Editing a helical minibinder against a PadR family regulator

The target was a PadR family transcriptional regulator from the PVC group: MPKIADCPCTGATLNKLVQPALLATLARGPMCGYRIAENLARLPIVKGERPDTTGLYRTLRSMEKRGLVVSKWAQSKVGPNRRLYRLTPAGTACLERWVQTLLDYHRAIADLLAKTRSACARLRPSRRRGTNDARVQSGGSALHRSRSRSGDGNASGGLPGQ

The starting binder had 76 residues: DNDEDLKGELEFQMLIYAGFKRKGDEEEAEEYREQLREFAKNPRVRKLMREVVEEKNFKKGVSPETLEELKRIINQ

Predicted starting complex, target first:
Amino acid sequence: MPKIADCPCTGATLNKLVQPALLATLARGPMCGYRIAENLARLPIVKGERPDTTGLYRTLRSMEKRGLVVSKWAQSKVGPNRRLYRLTPAGTACLERWVQTLLDYHRAIADLLAKTRSACARLRPSRRRGTNDARVQSGGSALHRSRSRSGDGNASGGLPGQ
Amino acid sequence: DNDEDLKGELEFQMLIYAGFKRKGDEEEAEEYREQLREFAKNPRVRKLMREVVEEKNFKKGVSPETLEELKRIINQ
């Protein structure tokens, strides 16, 4: 018997997008590791599955070894020196490439969402039991009529003159 | 920079050190060891470092051996 808590359907795999999130965060300017971690914690894509501190550092280190970021100790006048991370030109190019990759993912996810919604709708048996009153019943189970013909499409076939 | 902000950065760097020690990555751990020793020269920073290593959640995140090593670094 499978346990839902262990299933990827809980969203546990969304943290695979940490690298583009890191690049986008650093595009705002140089930042120390603590601040990077704080910014990531607020992003929905890492909710519940964000890397711990050591994991975040390993990711930053890997990106630095690949030339996407650089870091240095920056002197502080009032506290400990901080390790500041900054994008390189290669990191900016990688972020720009990520935009295209994310657009492709968005289209693929939208398609998969449509397919899974349709599959779930086909598995709902209670809709056909109300055969005499399908119009009234469909509003309660098939959530989905409104998107197909676009919001105002039906109303604005002709120009209303206003 | 307020004390909570400084403690956050100190905790972050101490956890990085502990992670390298756990993996046996002595060269990278030594880089952070040197930085932590330099931080501890400042009395205000040293006090904050002591507070971090005594926090319950921090102690759960590091081995007892590494925790003692951090205390030695701080108290030099």

The site comprised the target's helical surface around Tyr34, Thr53, Tyr57 and Arg61, strands bearing Trp73, Arg82 and Arg83, and a loop from Lys77 to Asn81. All structures and binding outcomes here were computed, not measured. Each variant was compared with the reference, the best design so far.

The first variant had alanine in place of the binder's Glu9, which touched target Cys32, Tyr34 and Arg82, and valine in place of Tyr32, which lay against target Tyr57 and Trp73. It was predicted to bind much like the reference. Ala9 kept only Tyr34 and Val32 grazed Tyr57, but the binder shifted and made other contacts, perhaps compensating.

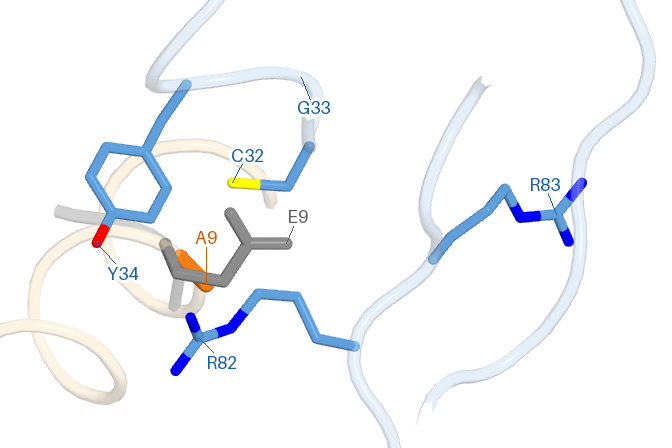
Alanine in place of Glu9 near target Cys32, Tyr34 and Arg82, with the old side chain gray, the new one orange and the target blue. In every panel, a dashed line is a polar contact in that particular model; the text counts only contacts that most of the models share.

Next came phenylalanine in place of both Asp1 and Leu15, aspartate in place of Tyr32 and leucine in place of Phe39. The old residues had met, respectively, the target's Arg82, Thr53, Tyr57 with Trp73, and Trp73 with Pro80 and Asn81. With these edits included, the binder was expected to underperform the reference. No reliable pose emerged to explain why.

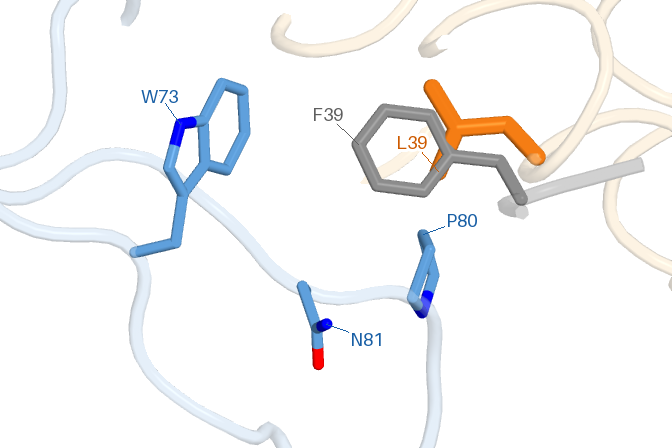
Leucine in place of Phe39, with target Trp73, Pro80 and Asn81.

Methionine in place of Phe12, which rested on target Gly33, Tyr34, Thr53 and Leu56, accompanied asparagine in place of Gln35, a neighbour of target Trp73. The pair probably made little difference to predicted binding, although the binder's placement was uncertain.

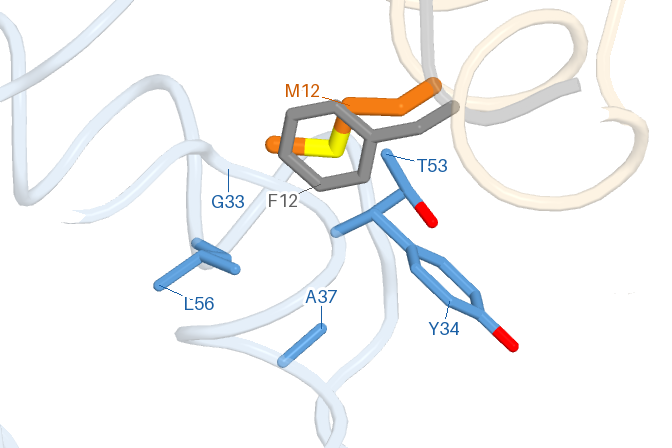
Methionine in place of Phe12, with target Tyr34, Thr53 and Leu56.

Another variant had proline in place of Glu4, serine in place of Leu10, isoleucine in place of Phe12 and methionine in place of Phe39. Glu4 had grazed target Tyr34, Leu10 and Phe39 had touched target Pro80, and Phe12 had covered the Tyr34 patch. The likely effect was that computed binding grew neither stronger nor weaker. Again the pose was too doubtful to interpret.

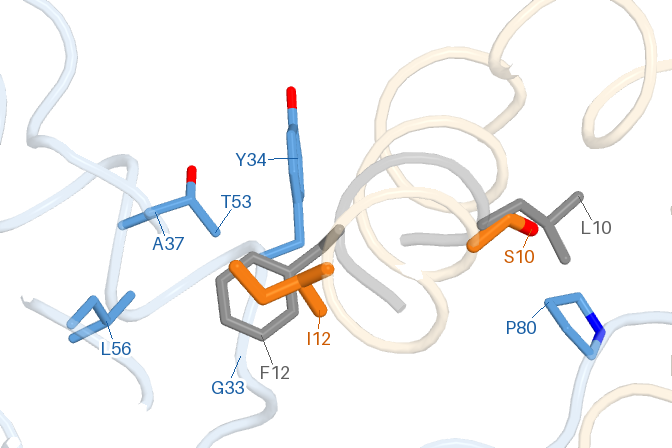
Isoleucine in place of Phe12 and serine in place of Leu10, with target Tyr34, Thr53 and Pro80.

Aspartate in place of Glu4, beside target Tyr34, was paired with methionine in place of Leu15, which touched target Thr53. This binder was predicted to hold the target about as tightly as the reference. Both contacts persisted and the backbone of Met15 hydrogen-bonded to target Thr54, apparently to little effect.

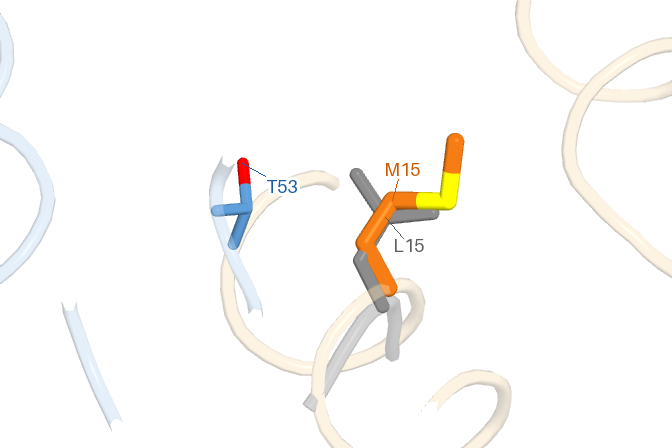
Methionine in place of Leu15, with target Thr53.

Isoleucine in place of Glu9 and serine in place of Phe12 altered two residues lying on target Tyr34. With both present, the binder was expected to track the reference closely. Ile9 still met Tyr34 and Arg82, while Ser12 only skimmed the surface. New hydrogen bonds elsewhere, to target Trp73 and Asn81, may have offset the missing ring.

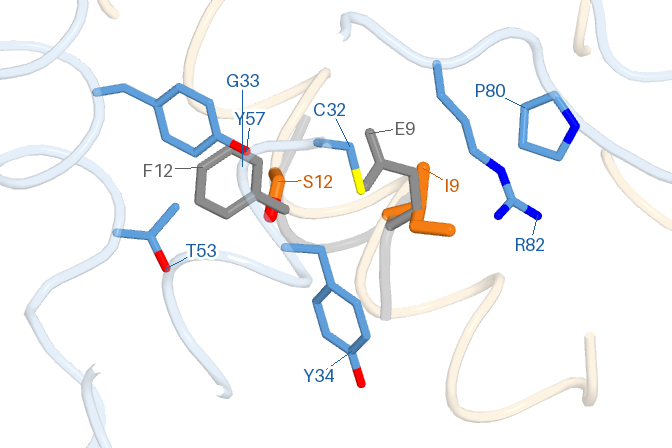
Isoleucine in place of Glu9 and serine in place of Phe12, with target Tyr34, Thr53 and Arg82.

Tryptophan in place of Ile16, which sat against target Tyr57, probably left modelled binding unchanged. The larger side chain reached target Leu60 and Arg61 and hydrogen-bonded to Tyr85. However, binder Phe20 left Tyr57 and Glu28 lost its salt bridge to Arg61, so gains and losses may have cancelled.

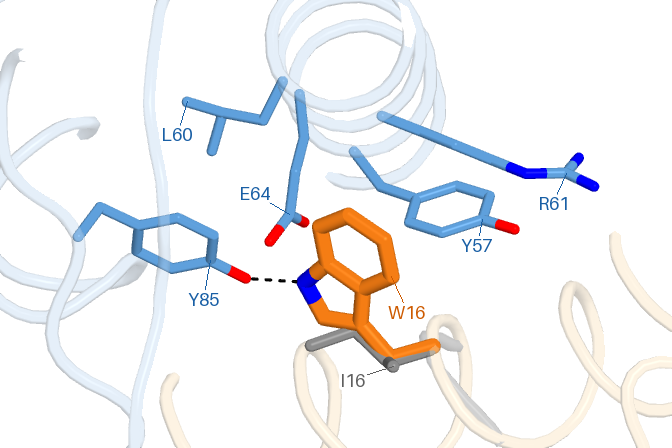
Tryptophan in place of Ile16, with target Tyr57, Arg61 and Tyr85, the old binder overlaid on the new pose.

Histidine in place of Arg22 removed a positive charge near the target's Arg58. The likely effect on predicted binding was negligible. His22 made no lasting contact, suggesting that this repulsion had cost little.

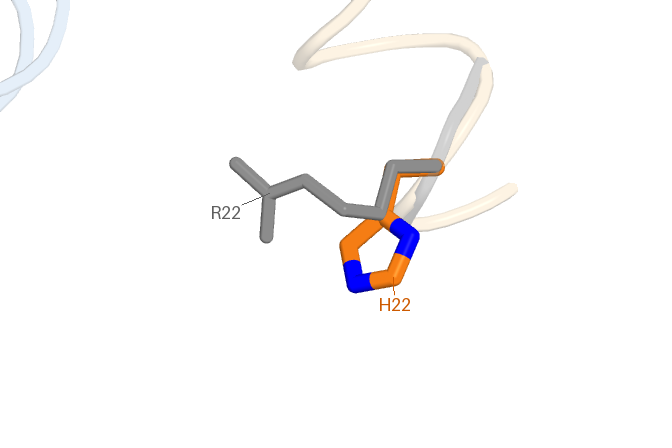
Histidine in place of Arg22, the old binder overlaid on the new pose, with no target residue close enough to draw.

Aspartate in place of Leu6 changed a first-helix residue lying on target Gly79 and Pro80. The binder was predicted to bind far more tightly, and became the reference. Asp6 retained Pro80 and formed a salt bridge with target Arg82, while binder Gln13 hydrogen-bonded to the Asn81 backbone. A carboxylate probably suited this spot because it could answer the arginine's charge, as leucine could not.

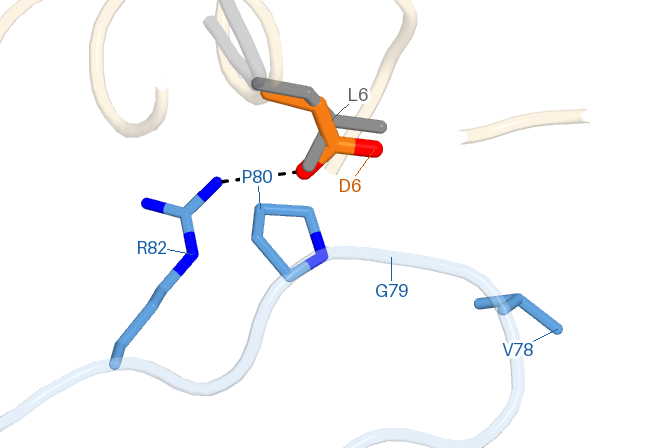
Aspartate in place of Leu6, with target Gly79, Pro80 and Arg82.

The next variant had leucine in place of Phe20, glutamate in place of Gln35, glutamine in place of Arg44 and serine in place of Glu54. Phe20 had touched target Tyr57 and Arg58, Gln35 Trp73, and Arg44 the Val78 backbone, while Glu54 had no regular partner. With these included, the binder was expected to match the reference. Leu20 kept Tyr57, and Glu35 gained a hydrogen bond to Asn81 as Gln44 lost one to Val78, possibly an even exchange.

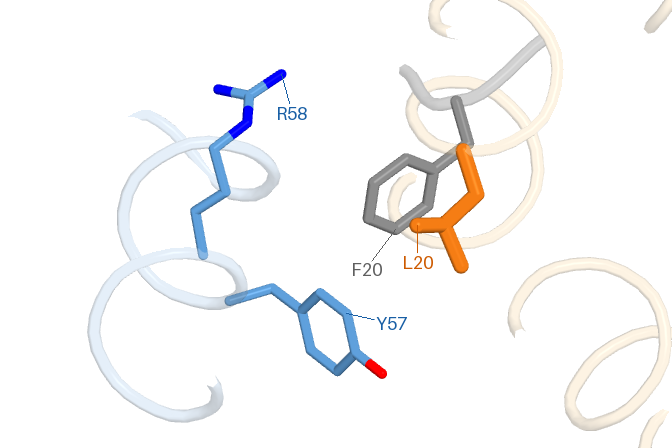
Leucine in place of Phe20, with target Tyr57 and Arg58.

Aspartate in place of Glu28, the second-helix partner of target Arg61, probably made no difference to computed binding. The shorter acid still formed the salt bridge.

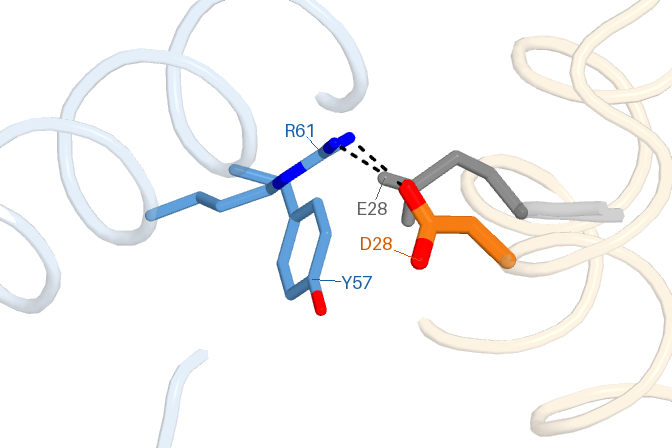
Aspartate in place of Glu28, with target Tyr57 and Arg61.

Valine in place of Gly8, which brushed target Tyr34, came with isoleucine in place of Leu10, on target Pro80. The likely effect was weaker predicted binding. Val8 pressed against Tyr34 and Ile10 kept Pro80, so the contacts gave no explanation. Two beta-branched residues may have suited the helix poorly.

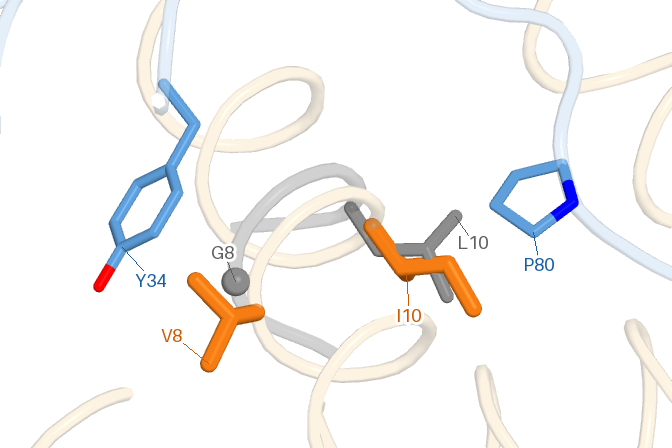
Isoleucine in place of Leu10 and valine in place of Gly8, with target Tyr34 and Pro80.

Proline in place of Phe12 changed the residue covering target Gly33, Tyr34, Ala37, Thr53 and Leu56. This binder was predicted to bind far more loosely. Pro12 touched only Thr53 and Tyr57, and binder Glu9 and Leu15 each lost a contact. Since serine had been tolerated in an earlier pair of edits, helix distortion by proline seemed a likelier cause than lost bulk alone.

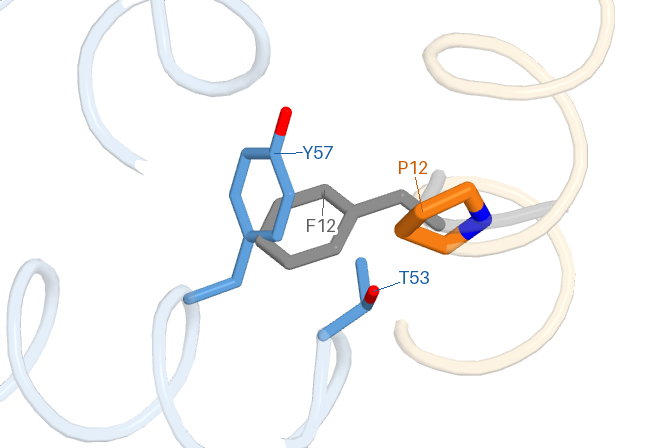
Proline in place of Phe12, with target Thr53 and Tyr57, the old binder overlaid on the new pose.

Serine in place of Asp6 altered the residue meeting target Pro80 and Arg82. With serine there, the binder was expected to underperform the reference. Pro80 stayed in contact but the salt bridge vanished. Both leucine and serine thus trailed aspartate, implicating its charge.

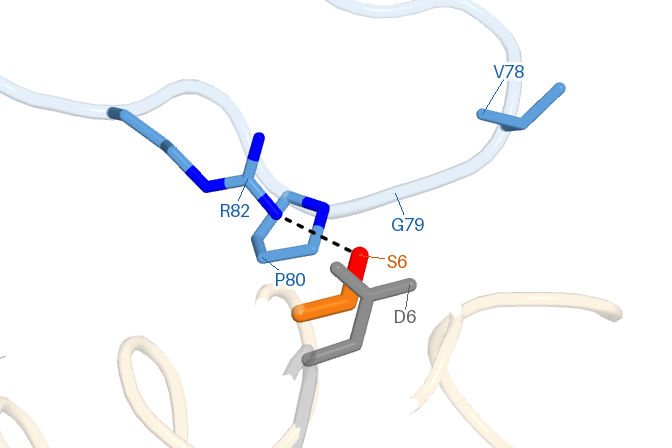
Serine in place of Asp6, with target Pro80 and Arg82.

Valine in place of Ile16, on target Tyr57, was combined with asparagine in place of Phe39, on target Pro80 and Asn81. The pair probably improved modelled binding, and both edits entered the reference. Val16 kept Tyr57, while Asn39 kept Pro80 and hydrogen-bonded to the Asn81 backbone. An amide plausibly suited the exposed loop, though neither edit was tested alone.

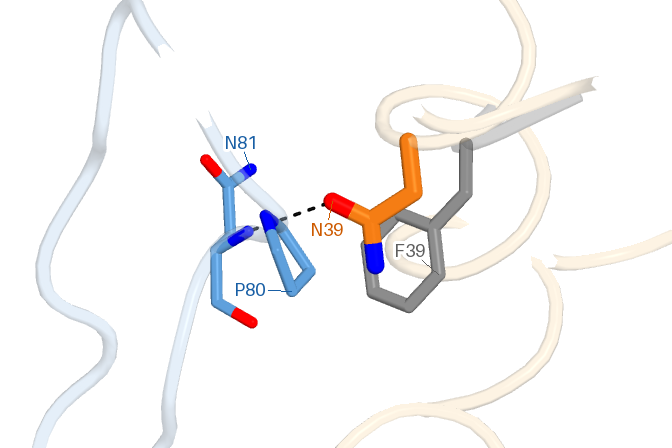
Asparagine in place of Phe39, with target Pro80 and Asn81.

Aspartate in place of Glu28, opposite target Arg61, was then tried on this reference. Its likely effect was neither stronger nor weaker predicted binding. The salt bridge again survived, suggesting that either acid could reach.

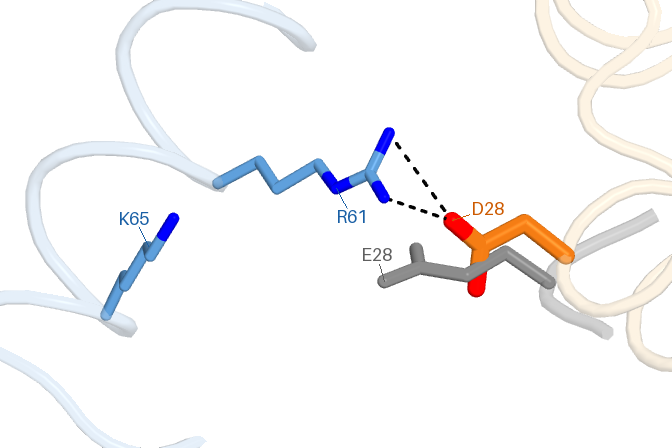
Aspartate in place of Glu28, with target Arg61 and Lys65.

A further variant had serine in place of Asp1, leucine in place of Phe20, aspartate in place of Glu28 and asparagine in place of Val45. Asp1 by then lacked a stable partner, while the others met target Tyr57, Arg61, and Gly79 with Pro80, respectively. It was predicted to bind more tightly, and became the reference. Ser1 grazed Val78, Leu20 kept Tyr57, Asp28 added a hydrogen bond to Tyr57, and Asn45 added one to the Gly79 backbone. These bonds may have helped, but no single edit could be credited.

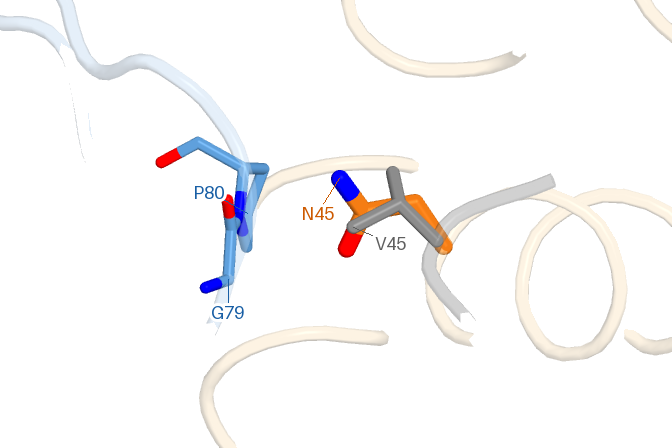
Asparagine in place of Val45, with target Gly79 and Pro80.

Then came lysine in place of Glu9, alanine in place of Asp28, methionine in place of Gln35 and glutamate in place of Asn45. The old residues had formed salt bridges to target Arg82 and Arg61 and hydrogen bonds to Asn81 and Gly79, respectively. With these edits, the binder was expected to fall far below the reference. It adopted a different pose, with Lys9 on Tyr57, Met35 skimming Thr53, and the other two out of contact. Removing several polar anchors while bringing a positive charge toward Arg82 probably dislodged it.

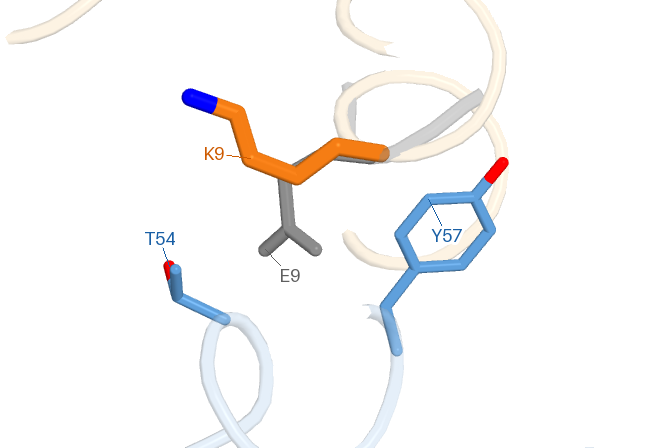
Lysine in place of Glu9, with target Thr54 and Tyr57, the old binder overlaid on the new pose.

The best design overall carried Ser1, Asp6, Val16, Leu20, Asp28, Asn39 and Asn45. Its modelled interface was confident, and it was predicted to bind far better than the starting binder: SNDEDDKGELEFQMLVYAGLKRKGDEEDAEEYREQLRENAKNPRNRKLMREVVEEKNFKKGVSPETLEELKRIINQ

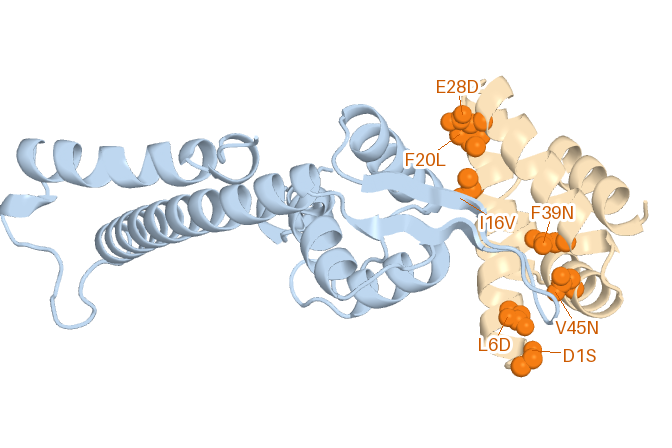
The final complex, with the target pale blue, the binder pale orange and side chains differing from the start as orange spheres.

The predictions favored acidic side chains facing this target's arginines, above all aspartate at binder position 6 for Arg82. Asp5, Glu9, Asp28 and Glu31 supplied further salt bridges to target Arg35, Arg82, Arg61 and Arg83. Along the target's Gly79 to Asn81 loop, the favored designs offered hydrogen-bonding amides at binder positions 13, 35, 39 and 45. Nonpolar packing came from binder Phe12 on Tyr34, positions 16 and 20 on Tyr57, and Tyr32 on Tyr57 and Trp73, with no benefit from extra bulk at 16. The predictions disfavored proline at 12, loss of the charge at 6, valine at 8 together with isoleucine at 10, and the removal of several polar anchors at once.